# Reading a minibinder's interface with the ribonuclease P protein

The target is the ribonuclease P protein component from Pseudomonadota.

Target sequence: MPGRQGLPRQARLLTGPQFSRVFATRKARSNRFFTIHYAPAEFARLGMAVSRRVSNRAVVRNRIRRQIRESFRHQRTQLKTMDYVVVARPAAAGLTPPELRDALDQLWQRFSVDP

Starting minibinder: QIRRYSFDEVYQEAKKYEDILSDPQAREAAESMFKLTSGGMSDEEYLYLIELLAYGLADAAAEQ

Predicted starting complex, target first:
């Protein structure tokens, strides 16, 4: 079935209330390329928002989304149990896949259970 | 930085720019967020978070 190889539904933010709760905490960490909004939760879960402010080209936005998902999947078991919403900033459009991964991993390190 | 507008006024402005916000589920989520942030968020900051909500919901739907 399509989509079975990605993150399980339990690791994804899917609904409006889930996103609203995270944004309403007003807690976030940023670098030049991404902002990660977060809220306490029982599991580490991922949502993402990659708007046309980053790029009008769907190929570029999808490339960024893929890197967000892959970076989270790789780190998932080592992250604090929070709901995370990763927002791409406009500067991310200029990064290669390795540079995107490095930028994301830099931020994920700030949420690691054991630094 | 005091919020000057009702939820209905701010939400109608946001809807002009984001089709996903026409969905009743999106409206309900936005209203919940408005209530949760009523004590310390400007109208401009809230409009930005509504935009992020719209893109987050669109991304979640595309991942189905």
């Amino acid at each position: 079935m399509p989509g079975r190889q990605g993150l399980p539904r339990q690791a994804r933010l899917l609904t409006g209330p889930q996103f609203s709760r995270v944004f309403a905490t007003r807690k976030a960490r940023s670098n030049r390329f991404f902002t990660i909004h977060y809220a306490p939760a029982e599991f580490a879960r991922l949502g993402m928002a990659v708007s046309r402010r980053v790029s009008n080209r769907a190929v570029v936005r999808n490339r960024i989304r893929r890197q967000i998902r892959e970076s989270f999947r790789h780190q998932r078991t080592q992250l604090k149990t929070m709901d995370y919403v990763v927002v791409a900033r406009p500067a991310a459009a200029g990064l290669t896949p390795p540079e995107l991964r490095d930028a994301l991993d830099q931020l994920w390190q700030r949420f690691s259970v054991d630094p | 930085q005091i919020r000057r507008y009702s939820f209905d006024e701010v939400y109608q402005e946001a809807k002009k720019y984001e089709d996903i916000l026409s969905d009743p589920q999106a409206r309900e989520a936005a209203e919940s967020m408005f209530k949760l942030t009523s004590g310390g968020m400007s109208d401009e900051e809230y409009l930005y978070l509504i935009e992020l909500l719209a893109y987050g919901l669109a991304d979640a739907a595309a991942e189905q």

All structures here are predicted, and each verdict of stronger, weaker or unchanged binding comes from computation rather than measurement.

## The binder's third helix and tail

Problem 1. The starting design is the first reference. What happens on mutating its aspartate 59 to isoleucine?

Solution. The mutant greatly underperforms in silico. Asp59 packs against target Met48, forms a salt bridge with Arg65 and hydrogen-bonds to the Val50 backbone. Isoleucine can make neither polar interaction, which may explain why no reliable complex is predicted.

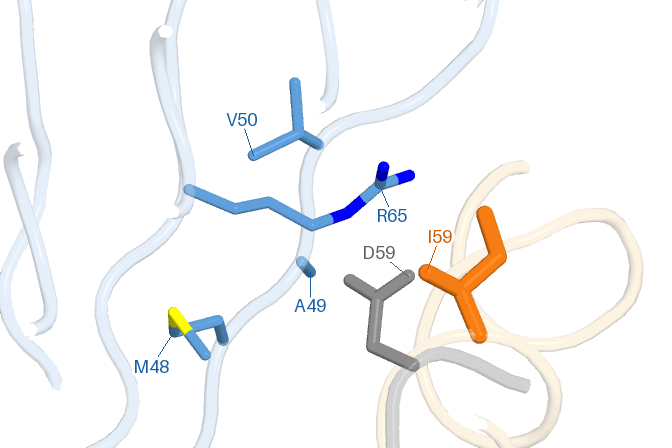
Aspartate 59 to isoleucine near target Met48, Val50 and Arg65, with the old side chain gray, the new one orange and target residues blue. Here and below, any dashes link polar atoms that lie close in one sampled model; the discussion ignores those that don't recur across predictions.

Problem 2. How does glutamate 51 to tyrosine fare?

Solution. It too underperforms by a wide margin in silico. Glu51 lies against target Arg53 and pairs with its charge. With tyrosine, the binder's placement becomes uncertain, suggesting that a bulky neutral ring cannot replace the acid.

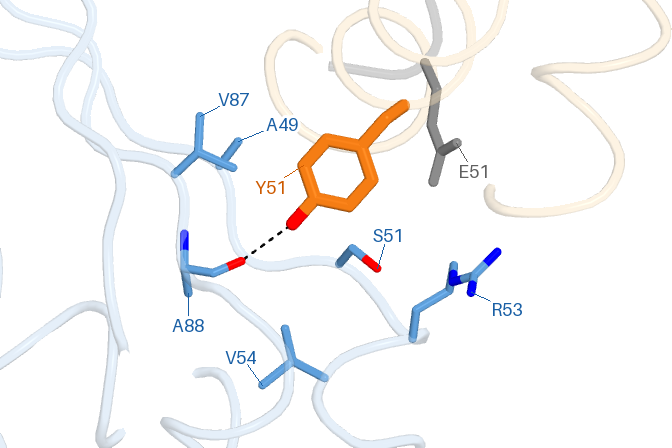
Glutamate 51 to tyrosine, with target Ser51, Arg53 and Val87.

Problem 3. What about tyrosine 55 to histidine?

Solution. Predicted binding is about level, and the reference stays. Both rings rest on target Ala49 and Ser51. Histidine adds a hydrogen bond to that serine, without evident benefit.

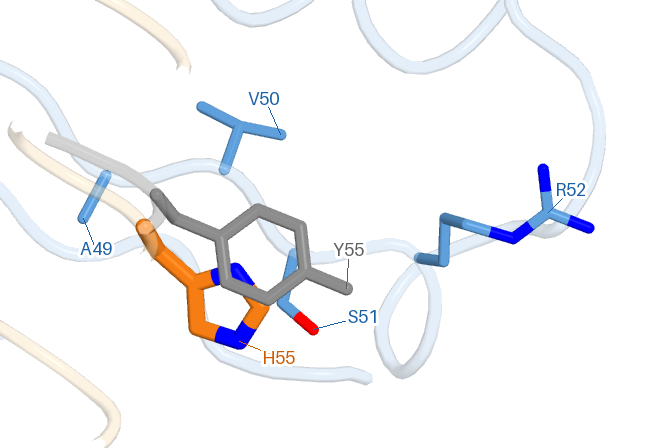
Tyrosine 55 to histidine, beside target Ala49 through Arg52.

Problem 4. What follows from glutamate 63 to isoleucine?

Solution. This mutant underperforms in silico. Glu63, in the binder's tail, forms a salt bridge with target Arg69. Isoleucine removes the charge, but it yields no dependable structure, so the cause of the decline remains open.

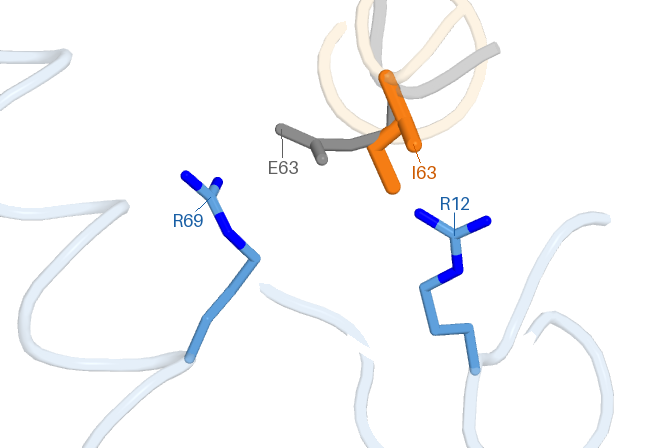
Glutamate 63 to isoleucine, near target Arg12 and Arg69.

## Around the target's Phe23 and Ala24

Problem 5. How does the binder respond to leucine 52 to alanine?

Solution. It strongly outperforms the reference in silico and replaces it. Leu52 touches target Phe23, His37 and Val87; alanine keeps Phe23 and Val87. Binder Tyr48 now packs against His37 and Val87 and hydrogen-bonds to the histidine. The smaller side chain apparently makes room for this neighbor.

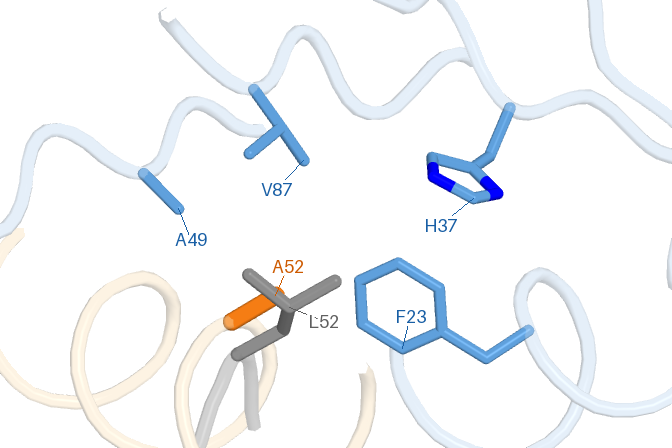
Leucine 52 to alanine, among target Phe23, His37, Ala49 and Val87.

Problem 6. This round combines threonine 37 to serine, aspartate 43 to glutamate and tyrosine 46 to phenylalanine. What is their joint effect?

Solution. The trio outperforms in silico, and all three are carried forward. Binder Thr37 packs against target Ala24, which serine only grazes. Positions 43 and 46 have no persistent target contact before or after. The contacts do not explain the gain, and no single mutation can be credited.

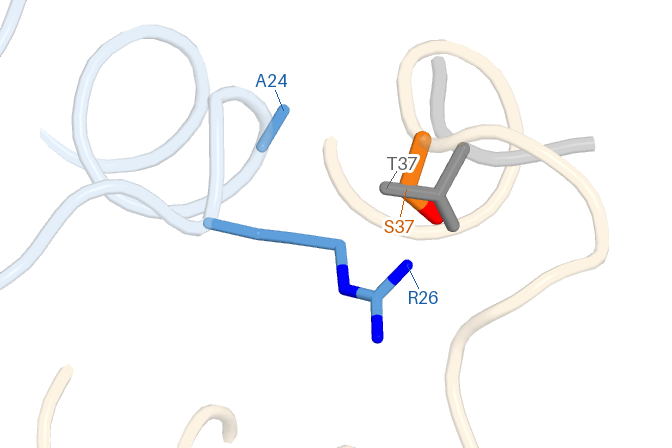
Threonine 37 to serine, near target Ala24 and Arg26.

Problem 7. Where does leucine 53 to tyrosine lead?

Solution. In silico, it underperforms heavily. In the reference, Leu53 meets target Ser20 and Phe23. Tyrosine instead touches Gly16, Phe19 and Phe23, while binder Ala29 loses its packing on Gly16 and its backbone hydrogen bond to Ser20. The larger ring may crowd the binder's second helix away.

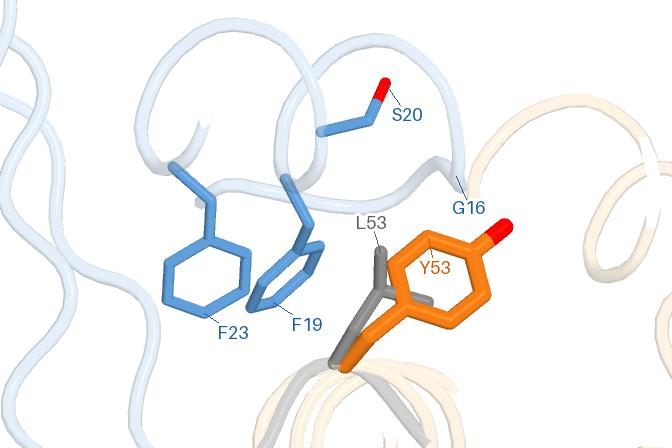
Leucine 53 to tyrosine, with target Gly16, Phe19, Ser20 and Phe23.

Problem 8. What does alanine 52 to leucine do in the present reference?

Solution. The reversal underperforms in silico, so alanine stays. Leucine regains target His37, but binder Tyr48 loses its hold on His37 and Val87. New hydrogen bonds, from binder Tyr55 to target Arg53 and binder Asp59 to the target's Ala49 backbone, seem not to compensate. This supports the idea that Leu52 obstructs Tyr48.

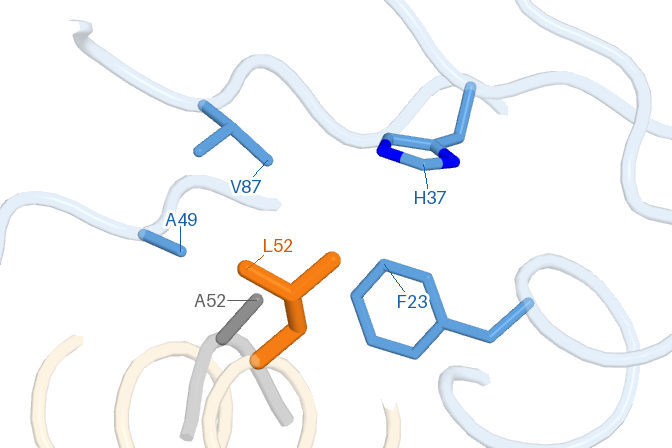
Alanine 52 to leucine, among target Phe23, His37, Ala49 and Val87.

## Along the target's Met48 to Arg52

Problem 9. What is the effect of tyrosine 55 to phenylalanine?

Solution. The two designs perform alike in silico, leaving the reference in place. Tyrosine covers target Ala49, Val50 and Ser51, while phenylalanine covers Ala49, Ser51 and Arg52. The hydroxyl appears dispensable.

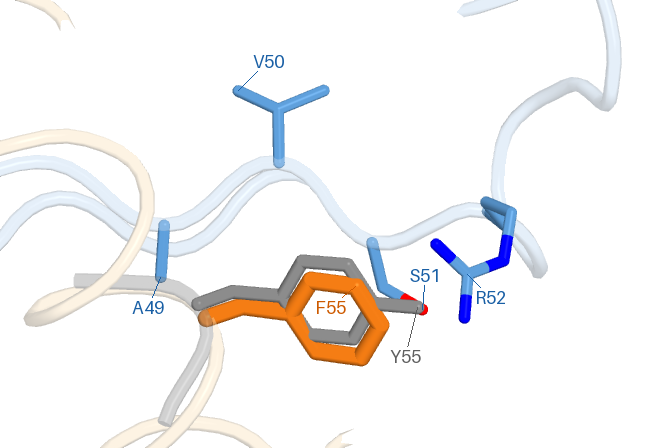
Tyrosine 55 to phenylalanine, beside target Ala49 through Arg52.

Problem 10. And tyrosine 55 to glycine?

Solution. Here the binder underperforms severely in silico. Glycine merely brushes target Met48, Ala49 and Val50. Binder Leu57 also leaves target Thr15 and Gly16, although Leu53 picks up Phe19. Since histidine and phenylalanine are tolerated, the ring's packing probably matters; glycine may also loosen the helix.

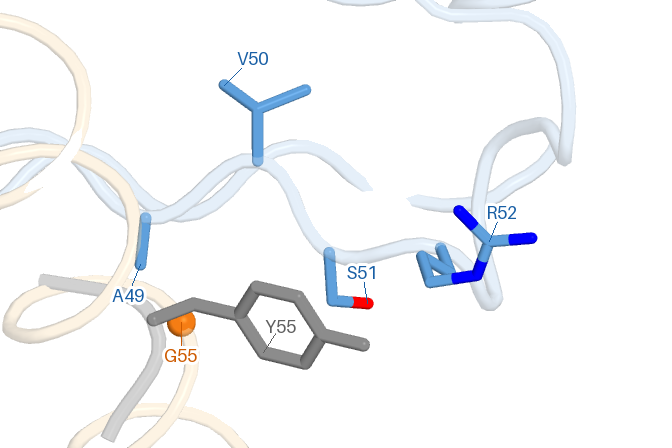
Tyrosine 55 to glycine, beside target Ala49 through Arg52.

Problem 11. What results from combining serine 37 to phenylalanine, glycine 56 to asparagine and glutamine 64 to tyrosine?

Solution. The combination substantially underperforms in silico. Each original residue makes only glancing contact with the target: Ser37 with Ala24, Gly56 with Phe19, Met48 and Ala49, and Gln64 with Arg9. All three replacements are larger, and no trustworthy complex emerges. Crowding is plausible, but cannot be assigned to any one position.

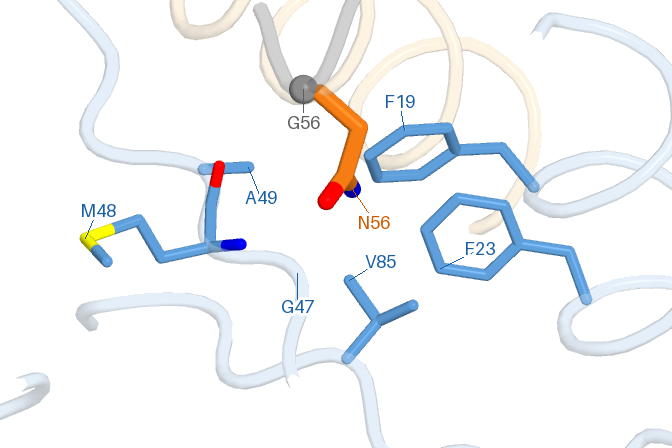
Glycine 56 to asparagine, overlaid on the earlier design's pose near target Phe19, Met48 and Ala49.

## The binder's second helix

Problem 12. How does methionine 33 to serine compare?

Solution. It is a large underperformer in silico. Met33 lies across target Ser20 and Phe23, whereas serine scarcely reaches Ser20. Binder Leu36, Met41 and Ala52 also lose contact with target Ala24, Arg26 and Val87, respectively. Binder Leu53 gains target Phe19 and binder Asp59 pairs with target Arg69, yet this seems a poor exchange for methionine's hydrophobic bulk.

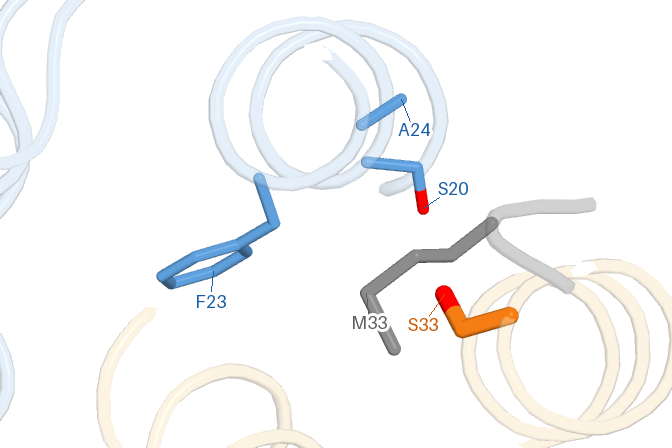
Methionine 33 to serine, with target Ser20, Phe23 and Ala24.

Problem 13. What comes of proline 24 to glutamate?

Solution. The mutant outperforms in silico and becomes the reference. Neither residue contacts the target consistently, so the effect looks indirect. Binder Asp19 gains a salt bridge with target Arg52, and binder Glu28 packs on target Gly16 and hydrogen-bonds to its backbone. Binder Ala29 releases target Gly16 and Ser20, and binder Met33 also leaves Ser20. Removing a rigid proline may let the helix resettle, and the added negative charge may suit this arginine-rich target.

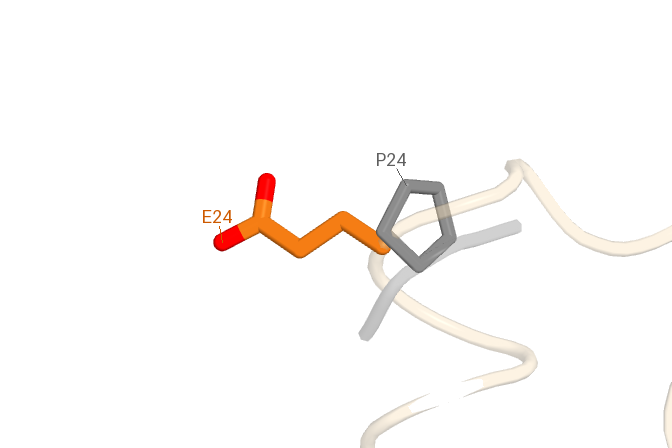
Proline 24 to glutamate, with the old binder overlaid on the new pose and no target residue close enough to draw.

## The edges of the interface

Problem 14. How does glutamate 63 to valine turn out?

Solution. In silico it roughly matches the reference, which is retained. The salt bridge to target Arg69 disappears, and valine just skims target Arg12. That bridge therefore seems optional here. The contacts do not show why isoleucine fared worse in an earlier design.

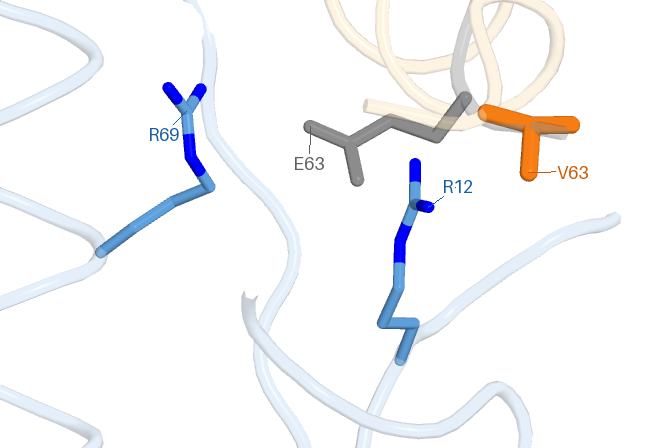
Glutamate 63 to valine, near target Arg12 and Arg69.

Problem 15. What does glutamate 45 to aspartate change?

Solution. Computed performance hardly moves, and glutamate is kept. The shorter acid loses the salt bridge to target Arg26, and binder Ala60 loses a backbone hydrogen bond to target Arg12. Neither interaction appears decisive.

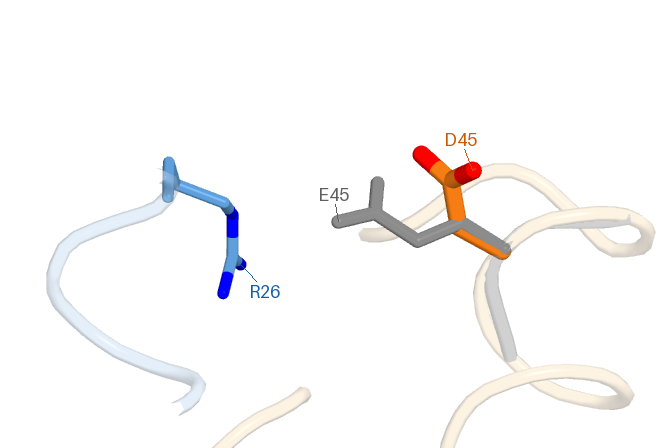
Glutamate 45 to aspartate, near target Arg26.

Problem 16. How do glutamate 28 to aspartate, serine 32 to tyrosine and leucine 36 to serine fare together?

Solution. They underperform sharply in silico. Asp28 loses glutamate's packing and hydrogen bond at target Gly16. Tyr32 keeps serine's contact with Gly16 and adds target Pro17. Ser36 trades leucine's packing on target Phe23 and Ala24 for a hydrogen bond to Ser20. Binder Ala60 again loses its bond to target Arg12. Shortening positions 28 and 36 may be costly, but this round cannot separate the causes.

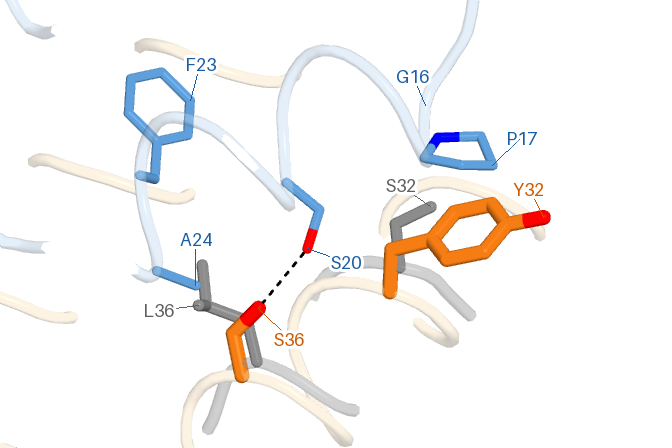
Serine 32 to tyrosine and leucine 36 to serine, with target Gly16, Pro17, Ser20, Phe23 and Ala24.

## What the target asks of a binder

The best design comes from round 13 and far outperforms the start in silico, with a confidently predicted interface. It carries Glu24, Ser37, Glu43, Phe46 and Ala52.

Final sequence: QIRRYSFDEVYQEAKKYEDILSDEQAREAAESMFKLSSGGMSEEEFLYLIEALAYGLADAAAEQ

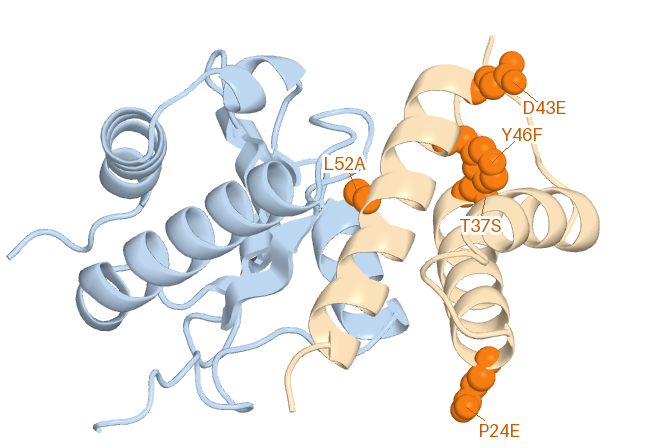
The whole final complex, with the target pale blue, the binder pale orange and side chains that differ from the start as orange spheres.

The predictions favor acids at binder positions 51 and 59, facing target Arg53 and Arg65. The salt bridges from binder positions 45 and 63 look more negotiable.

They also favor nonpolar packing along the target helix bearing Gly16, Phe19 and Phe23, with leucine at binder position 53 and methionine at 33. A small residue at 52 appears to let binder Tyr48 reach target His37 and Val87. Position 55 suits a ring, whether tyrosine, phenylalanine or histidine, against target Ala49 and Ser51. Away from direct contact, glutamate is preferred to proline at 24.

In the binder, the predictions argue against isoleucine at 59, tyrosine at 51 or 53, leucine at 52, glycine at 55 and serine at 33. Enlarging positions 37, 56 and 64, or changing 28, 32 and 36, is disfavored only in the combinations tested.